Side-chain swaps in a minibinder against a bacterial sulfotransferase

The target, a bacterial sulfotransferase family protein: MRISHSHKFIFLATPRTGSTTTRNVLDKYSDISSILISDITKEFPFYHHISALELKRIFECRGWDWDSYEKFCFVRNPYDRVVSLYHHYLKMRKNWKVKNLKTFKTKLIFITTRPPSFRDYVMNINTNDRLPTSLESFLCDEDGNFLVNEILMFEKLKDDLPRYLNKLNLYGIYSPKLCFVKDKSVIIEHIYS

The starting binder, 63 residues long: SAKLIQEFIIKFYQLQLYFDDDEFKELVRKMKKNKKKYVKKFLGFNVDDLPDFDFDSFFDQFL

This is the structural model for those sequences.
Amino acid sequence: MRISHSHKFIFLATPRTGSTTTRNVLDKYSDISSILISDITKEFPFYHHISALELKRIFECRGWDWDSYEKFCFVRNPYDRVVSLYHHYLKMRKNWKVKNLKTFKTKLIFITTRPPSFRDYVMNINTNDRLPTSLESFLCDEDGNFLVNEILMFEKLKDDLPRYLNKLNLYGIYSPKLCFVKDKSVIIEHIYS
Amino acid sequence: SAKLIQEFIIKFYQLQLYFDDDEFKELVRKMKKNKKKYVKKFLGFNVDDLPDFDFDSFFDQFL
Repeated sequence: MRISHSHKFIFLATPRTGSTTTRNVLDKYSDISSILISDITKEFPFYHHISALELKRIFECRGWDWDSYEKFCFVRNPYDRVVSLYHHYLKMRKNWKVKNLKTFKTKLIFITTRPPSFRDYVMNINTNDRLPTSLESFLCDEDGNFLVNEILMFEKLKDDLPRYLNKLNLYGIYSPKLCFVKDKSVIIEHIYS
Repeated sequence: SAKLIQEFIIKFYQLQLYFDDDEFKELVRKMKKNKKKYVKKFLGFNVDDLPDFDFDSFFDQFL
């Protein structure tokens, strides 16, 4: 998450989106950079994956004009990331290196047991209480109204970020070509439900 | 104990879904520096229940 008071923008970092490129571009324009949720205080409650509604409430308490800010986020199709991490887990088991007695015991566990199936792996995914369980809970108010101005696709980041920064007058290039999230309900169902 | 090690590793991989890659690396650095605090906080495991697991060798793969 990034806030600029001087440029009047808010970048909301949805969970499981690559934010490094966006943060690097936005850092020089940003007044507030988020921290890990484990490190927040009453004085600095700005954590990486704060929801739009929680952030709006902080703005209201601080007398900052929420409506004057351009609010945007990226969303990512979660399926490819879940598949990629599952396959990384399988490879880690196969490629586990023995360096000592403890790593030897772990190798024995890997060769004498089966990994979970992909289905079992996915069905046992836990959620953190501080992380949104759905895109709707991250981006919407209690009535289901969107609290953000723009939702951009992570898969189109190279094309969409320069265009969007030009719209904000942060990096003077390109005619805007905005792509809306293809199917918000499919994304929500696949990852957060 | 073998069951607990496997459950820890699976939950660690699933935790990765909630973070961007750079954020997860910073979390892993915190876990490496203070295992008792951060392993319990984010994964719900007491490191003393996993005495046969080399956490440092495991964490180093993600850094």

The binder's first helix lay along target Ile109, Tyr89, Leu85 and Ile125. The following loop and helix met target Arg16, Ser19, Arg81 and His49, while the binder's tail reached target Trp96 to Lys105. All structures and binding effects here were computed, not measured. Each mutant was built on the baseline, the best design so far. Swapped residues are the binder's, and the residues they touch are the target's.

Ser57Asp changed a fourth-helix serine that only grazed Lys99 and Thr103. Predicted binding improved, and this mutant became the baseline. Aspartate rested against Thr103 and formed a salt bridge with Lys99, the likely benefit. Farther away, binder Asp20 and Asp21 engaged target Arg16.

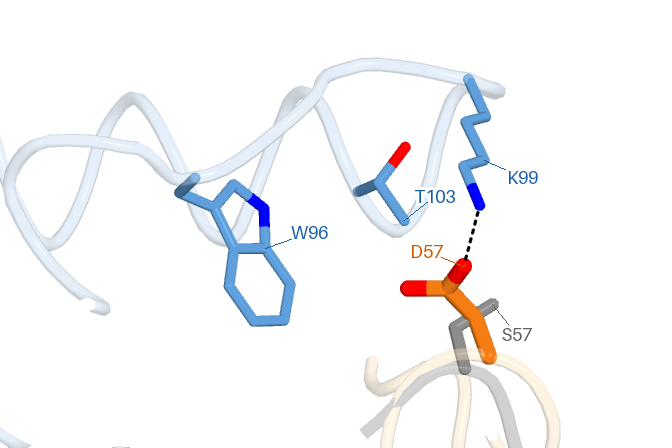
Ser57Asp near target Trp96, Lys99 and Thr103, with the old side chain gray, the new one orange and target residues blue. Only one of the repeated predictions is pictured each time, with dashes for its possible hydrogen bonds; the description keeps to bonds found in a majority of the models.

Leu17Met and Asp21Leu came together. Leu17, in the first helix, nestled among Arg81, Val82, Leu85, Ile125 and Leu131, while Asp21, in the second, paired with Arg16 and Arg81. The swaps left a far weaker predicted binder. Methionine kept much of the packing, but Leu21 found no lasting partner. Losing the salt bridges probably hurt, though neither swap was tested alone.

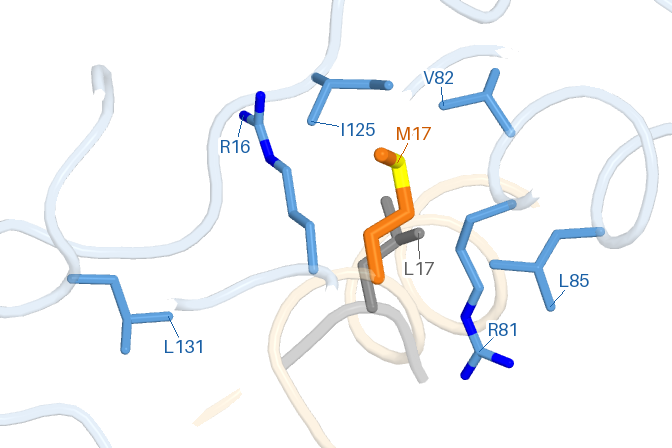
Leu17Met among target Arg16, Arg81, Val82, Leu85, Ile125 and Leu131.

Asp20Gln altered a loop residue hydrogen-bonded to the Arg16 backbone. Modelled engagement fell far below the baseline's. Glutamine bonded to the backbone of Ser19 and Thr20 instead, and binder Asp21 lost its bridge to Arg16. A short, charged side chain may fit better beside these backbone groups.

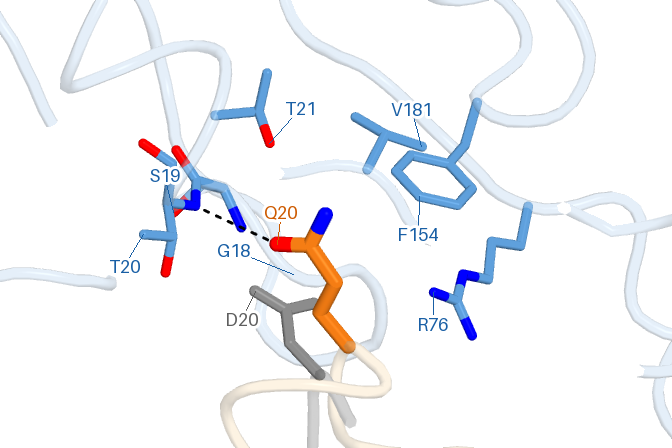
Asp20Gln beside target Gly18, Ser19 and Thr20.

Leu17Gln and Asp57Ala replaced the nestled leucine and the partner of Lys99. This mutant was predicted to be the weaker binder. Glutamine kept only Ile125, and alanine could form no salt bridge. Either a polar group in a greasy patch or the missing charge could have been responsible.

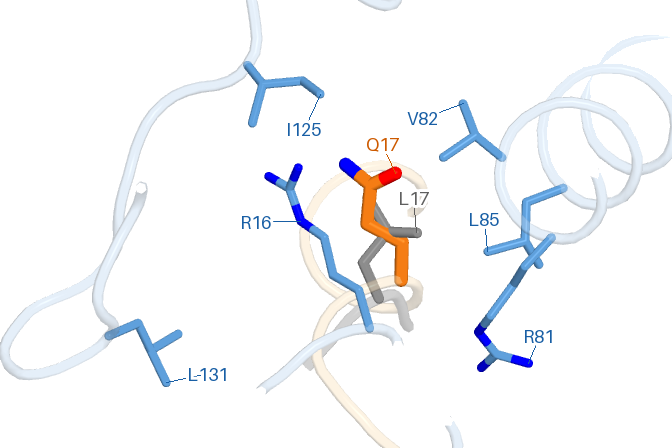
Leu17Gln among target Val82, Leu85, Ile125 and Leu131.

Glu23Tyr and Asp54Met changed a second-helix glutamate hydrogen-bonded to His48 and His49 and a loop aspartate bonded to Asn100. The binder was then expected to grip far more loosely. Tyrosine reached Arg23 and both histidines, while methionine lay against Lys102 and Thr103 without the Asn100 bond. The first helix also lost touch with target Ile109, suggesting that the new packing came at the expense of the overall fit.

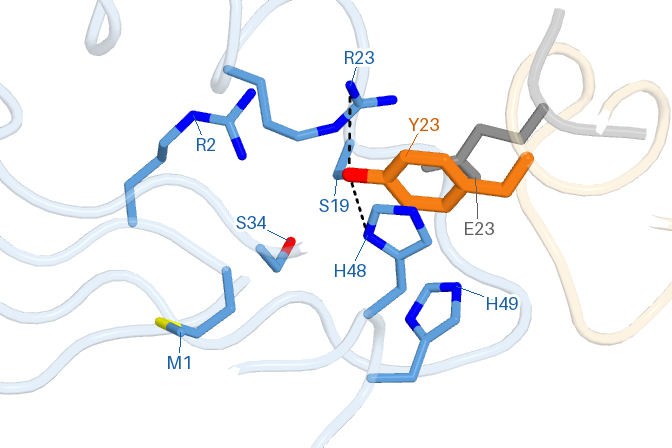
Glu23Tyr near target Arg23, His48 and His49.

Ala2Ser altered a residue at the start of the first helix, against Ile109. Predicted binding was about the same, and the baseline stayed. Serine kept that contact, so either small side chain seemed acceptable.

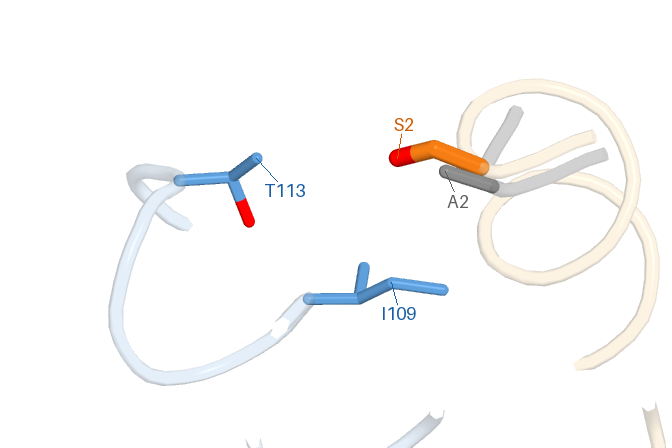
Ala2Ser near target Ile109 and Thr113.

Tyr18Ala removed a first-helix ring that leaned on Arg130 and Leu131. It left the binder weaker in the prediction. Alanine made only a backbone hydrogen bond to His49, which apparently could not replace the ring's broad surface.

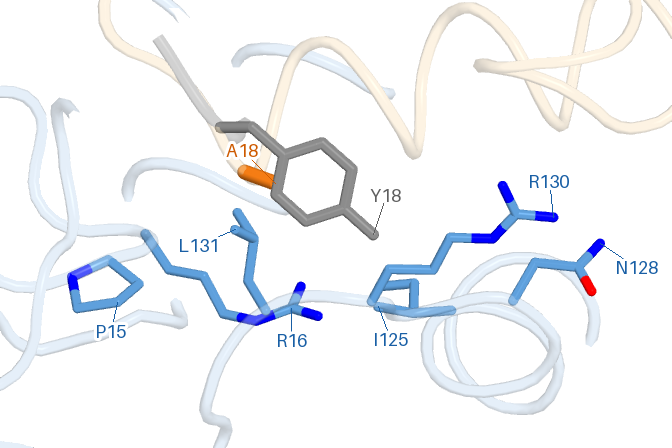
Tyr18Ala near target Arg16, Arg130 and Leu131.

Phe53His changed a loop residue that merely brushed Trp96, Lys102 and Thr106. Computed engagement was reduced. Histidine gained a hydrogen bond to Thr106, but binder Pro51 and Asp52 lost contacts with target Lys102 and Lys105. Phenylalanine may have been holding its own loop in position.

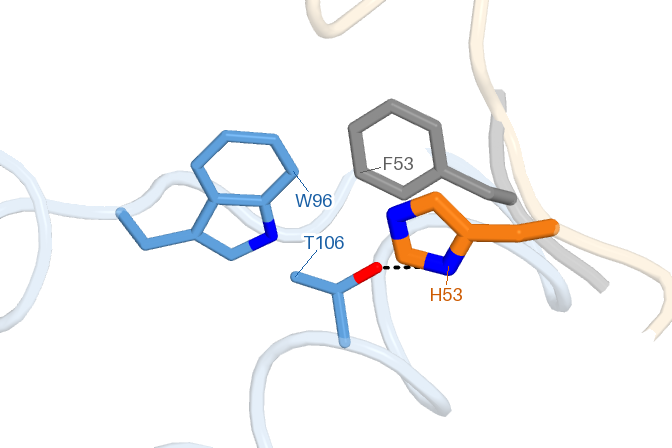
Phe53His beside target Trp96 and Thr106.

Phe19Tyr and Asp20His changed loop neighbors that touched Ile37 and the Arg16 backbone, respectively. Of mutant and baseline, the mutant was the weaker predicted binder. Tyrosine moved to His49, histidine settled along Thr17 to Ser19, and binder Asp21 lost its Arg16 bridge. This fitted a preference for Asp20, although the tyrosine may have contributed.

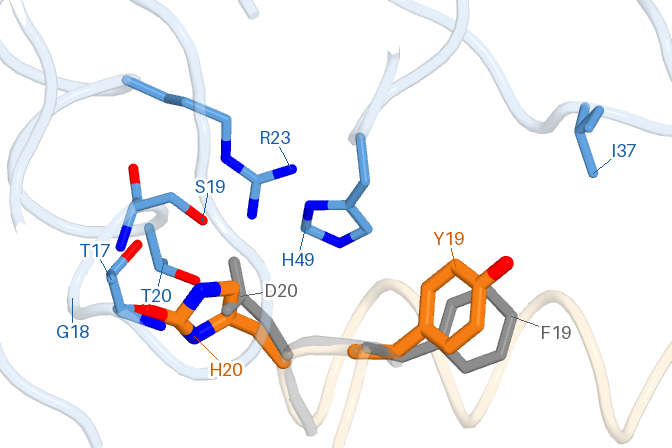
Phe19Tyr and Asp20His near target Thr17, Gly18, Ser19, Ile37 and His49.

Phe53Gln replaced the ring lying loosely by Trp96, Lys102 and Thr106. The modelled grip became much looser. Glutamine also bonded to Thr106, and binder Pro51 again lost target Lys102. A hydrogen bond seemed a poor exchange for a hydrophobic ring here.

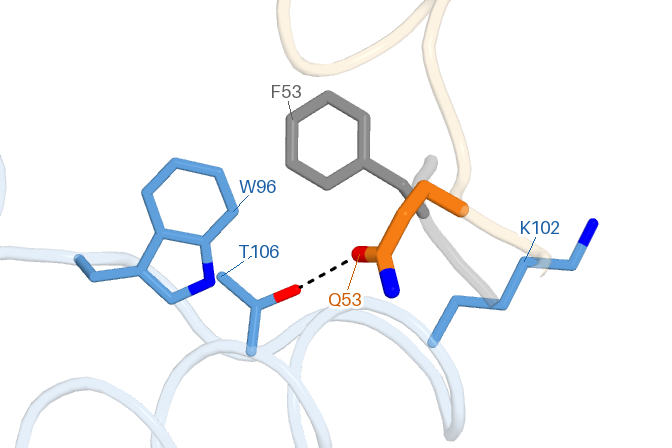
Phe53Gln near target Trp96, Lys102 and Thr106.

Tyr18Leu and Phe53Asn removed both the ring against Arg130 and Leu131 and the ring near Thr106. Predicted binding was far worse. The binder could not be placed reliably, so no new contacts could be read. Both positions had already suffered from other swaps, and either could have mattered.

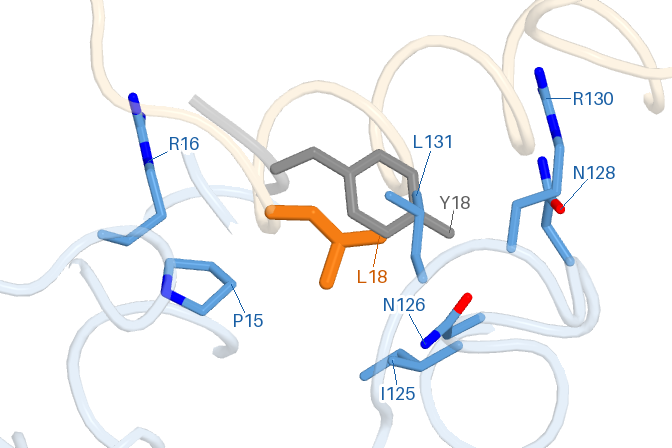
Tyr18Leu near target Arg16, Arg130 and Leu131.

Leu27Trp enlarged a second-helix residue that hardly reached Ser38. It made for a weaker predicted binder. Tryptophan covered Leu36, Ile37 and Ser38, while binder Phe19 lost Ile37 and binder Asp20 and Asp21 lost their bonds to Arg16. The bulk may have displaced that loop.

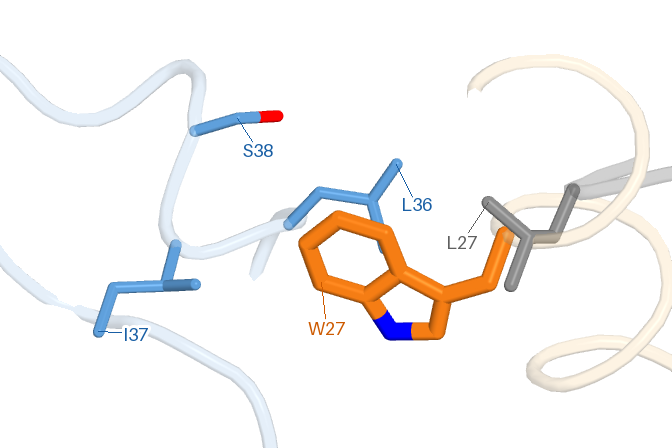
Leu27Trp beside target Leu36, Ile37 and Ser38.

Ile10Asp and Asp57Ala replaced a first-helix residue seated against Tyr89, Pro116 and Tyr121, along with the partner of Lys99. Computed engagement dropped. Asp10 kept only a hydrogen bond to Tyr89, and alanine touched Trp96. Lost hydrophobic packing and the lost salt bridge were both plausible causes.

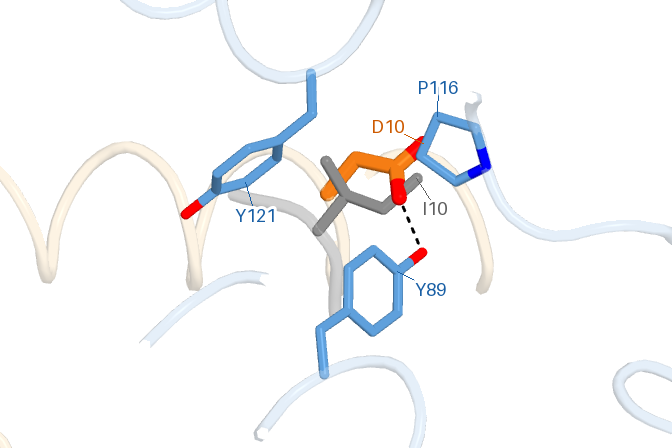
Ile10Asp near target Tyr89, Pro116 and Tyr121.

Tyr13Phe and Phe53Asp changed a first-helix ring against His88, Tyr89 and Met92, and the loop ring near Thr106. This mutant was predicted to bind more weakly. Phe13 kept the same neighbors, whereas Asp53 held no contact and binder Asp52 lost its bridge to target Lys105. That pointed toward position 53, without clearing Tyr13Phe.

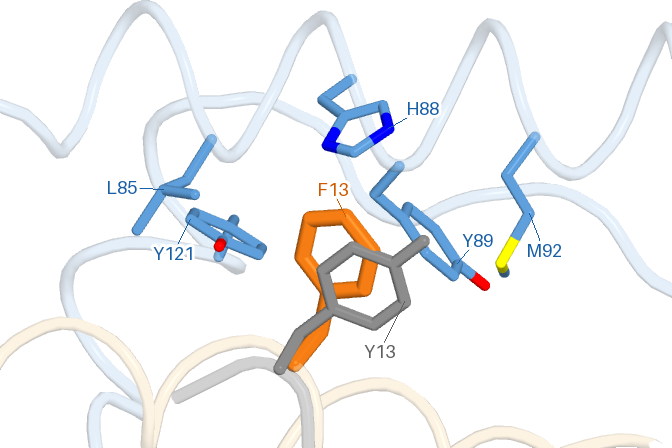
Tyr13Phe among target His88, Tyr89 and Met92.

Asp57His replaced the acid that bridged to Lys99 and rested on Thr103. The expected grip loosened. Histidine touched both residues, plus Trp96 and Lys97, but made no salt bridge. Charge seemed to matter more here than contact area.

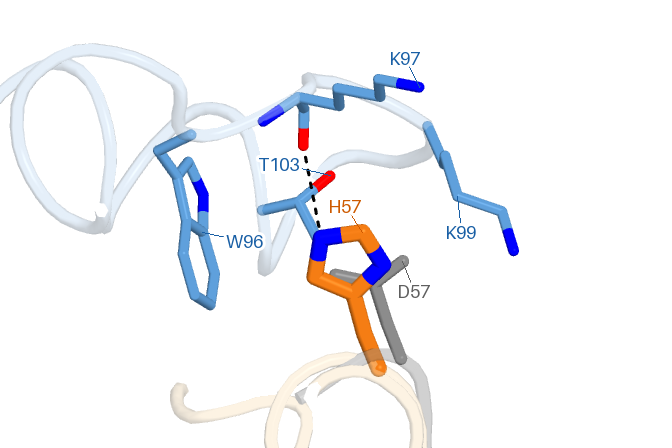
Asp57His near target Trp96, Lys97, Lys99 and Thr103.

Lys41Gly and Phe42Arg altered the third helix, where the lysine skimmed Ile37 and Ser38 and the phenylalanine pressed against them. Predicted binding worsened. The glycine backbone bonded to Arg130, but Arg42 scarcely reached Ile37. Lost ring packing or a helix loosened by glycine could explain the result.

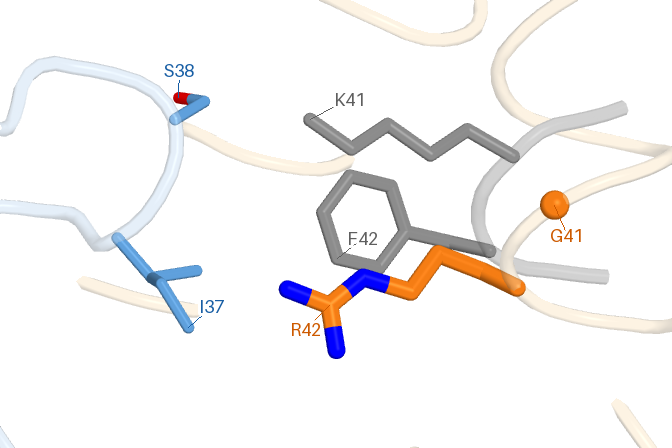
Lys41Gly and Phe42Arg beside target Ile37 and Ser38.

Ile10Glu and Leu17Val changed the first-helix residues facing the Tyr89 and Leu85 patches. They left the binder weaker in the model. Glutamate kept Tyr89 and Pro116 but lost Tyr121, and valine no longer reached Val82, Ile125 or Leu131. Both patches were probably less well filled, though the blame could not be divided.

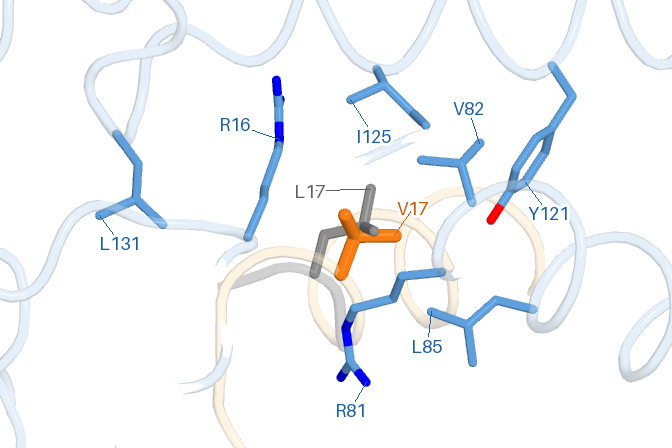
Leu17Val among target Val82, Leu85, Ile125 and Leu131.

Lys37Glu and Tyr38Leu changed third-helix residues with little target contact, the lysine having none that lasted and the tyrosine just grazing Ser38. Computed engagement improved, and both swaps entered the baseline. Neither new residue held on to the target, although binder Phe19 and Lys30 gained contact with target Leu36. The contacts did not clearly explain the gain or show which swap supplied it.

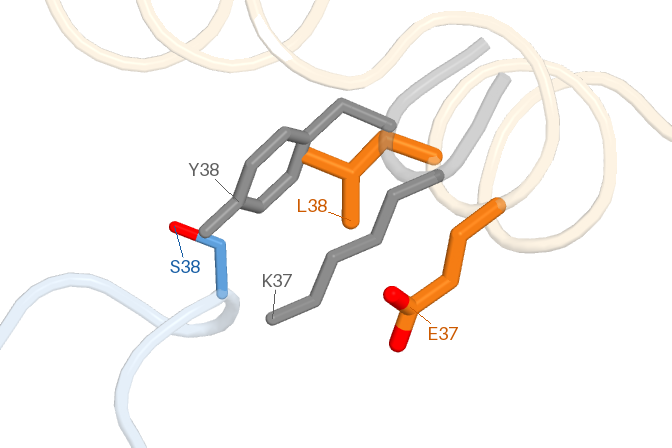
Lys37Glu and Tyr38Leu near target Ser38.

The best design carried Lys37Glu, Tyr38Leu and Ser57Asp. It was predicted to bind far better than the start, with a confidently modelled interface.

Its sequence: SAKLIQEFIIKFYQLQLYFDDDEFKELVRKMKKNKKELVKKFLGFNVDDLPDFDFDDFFDQFL

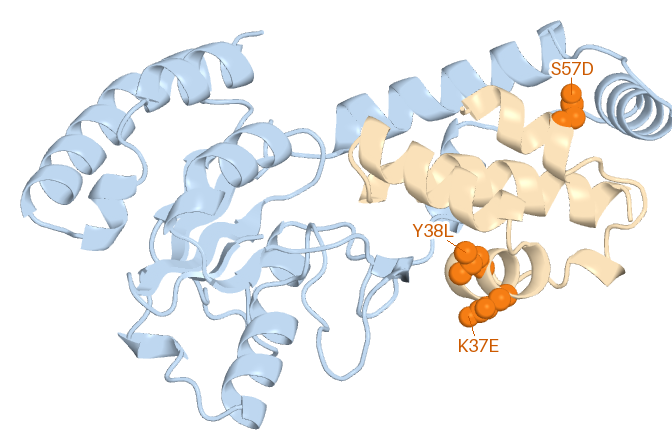
The final complex, with the target pale blue, the binder pale orange and side chains that differ from the start as orange spheres.

The predictions favored a first helix with hydrophobic Ile10 against target Tyr89, Pro116 and Tyr121, Leu17 against target Val82, Leu85 and Ile125, and the Tyr18 ring over target Leu131. They also favored short acids on the binder: Asp20 at the target's Arg16 to Thr20 stretch, Asp21 between target Arg16 and Arg81, and Asp57 beside target Lys99. Binder Phe53 was worth keeping despite its light contact, and position 2 accepted alanine or serine. The case for binder Ile10, Leu17 and Asp21 rested on paired swaps, as did that for keeping Glu23, Phe42 and Asp54 and adopting Glu37 and Leu38.

The predictions argued against polar replacements at binder position 53, shrinking Tyr18, adding tryptophan's bulk at 27, and trading the acids at 20 or 57 for larger neutral side chains. Extra contacts were a poor guide when they cost a salt bridge or disturbed the fit nearby.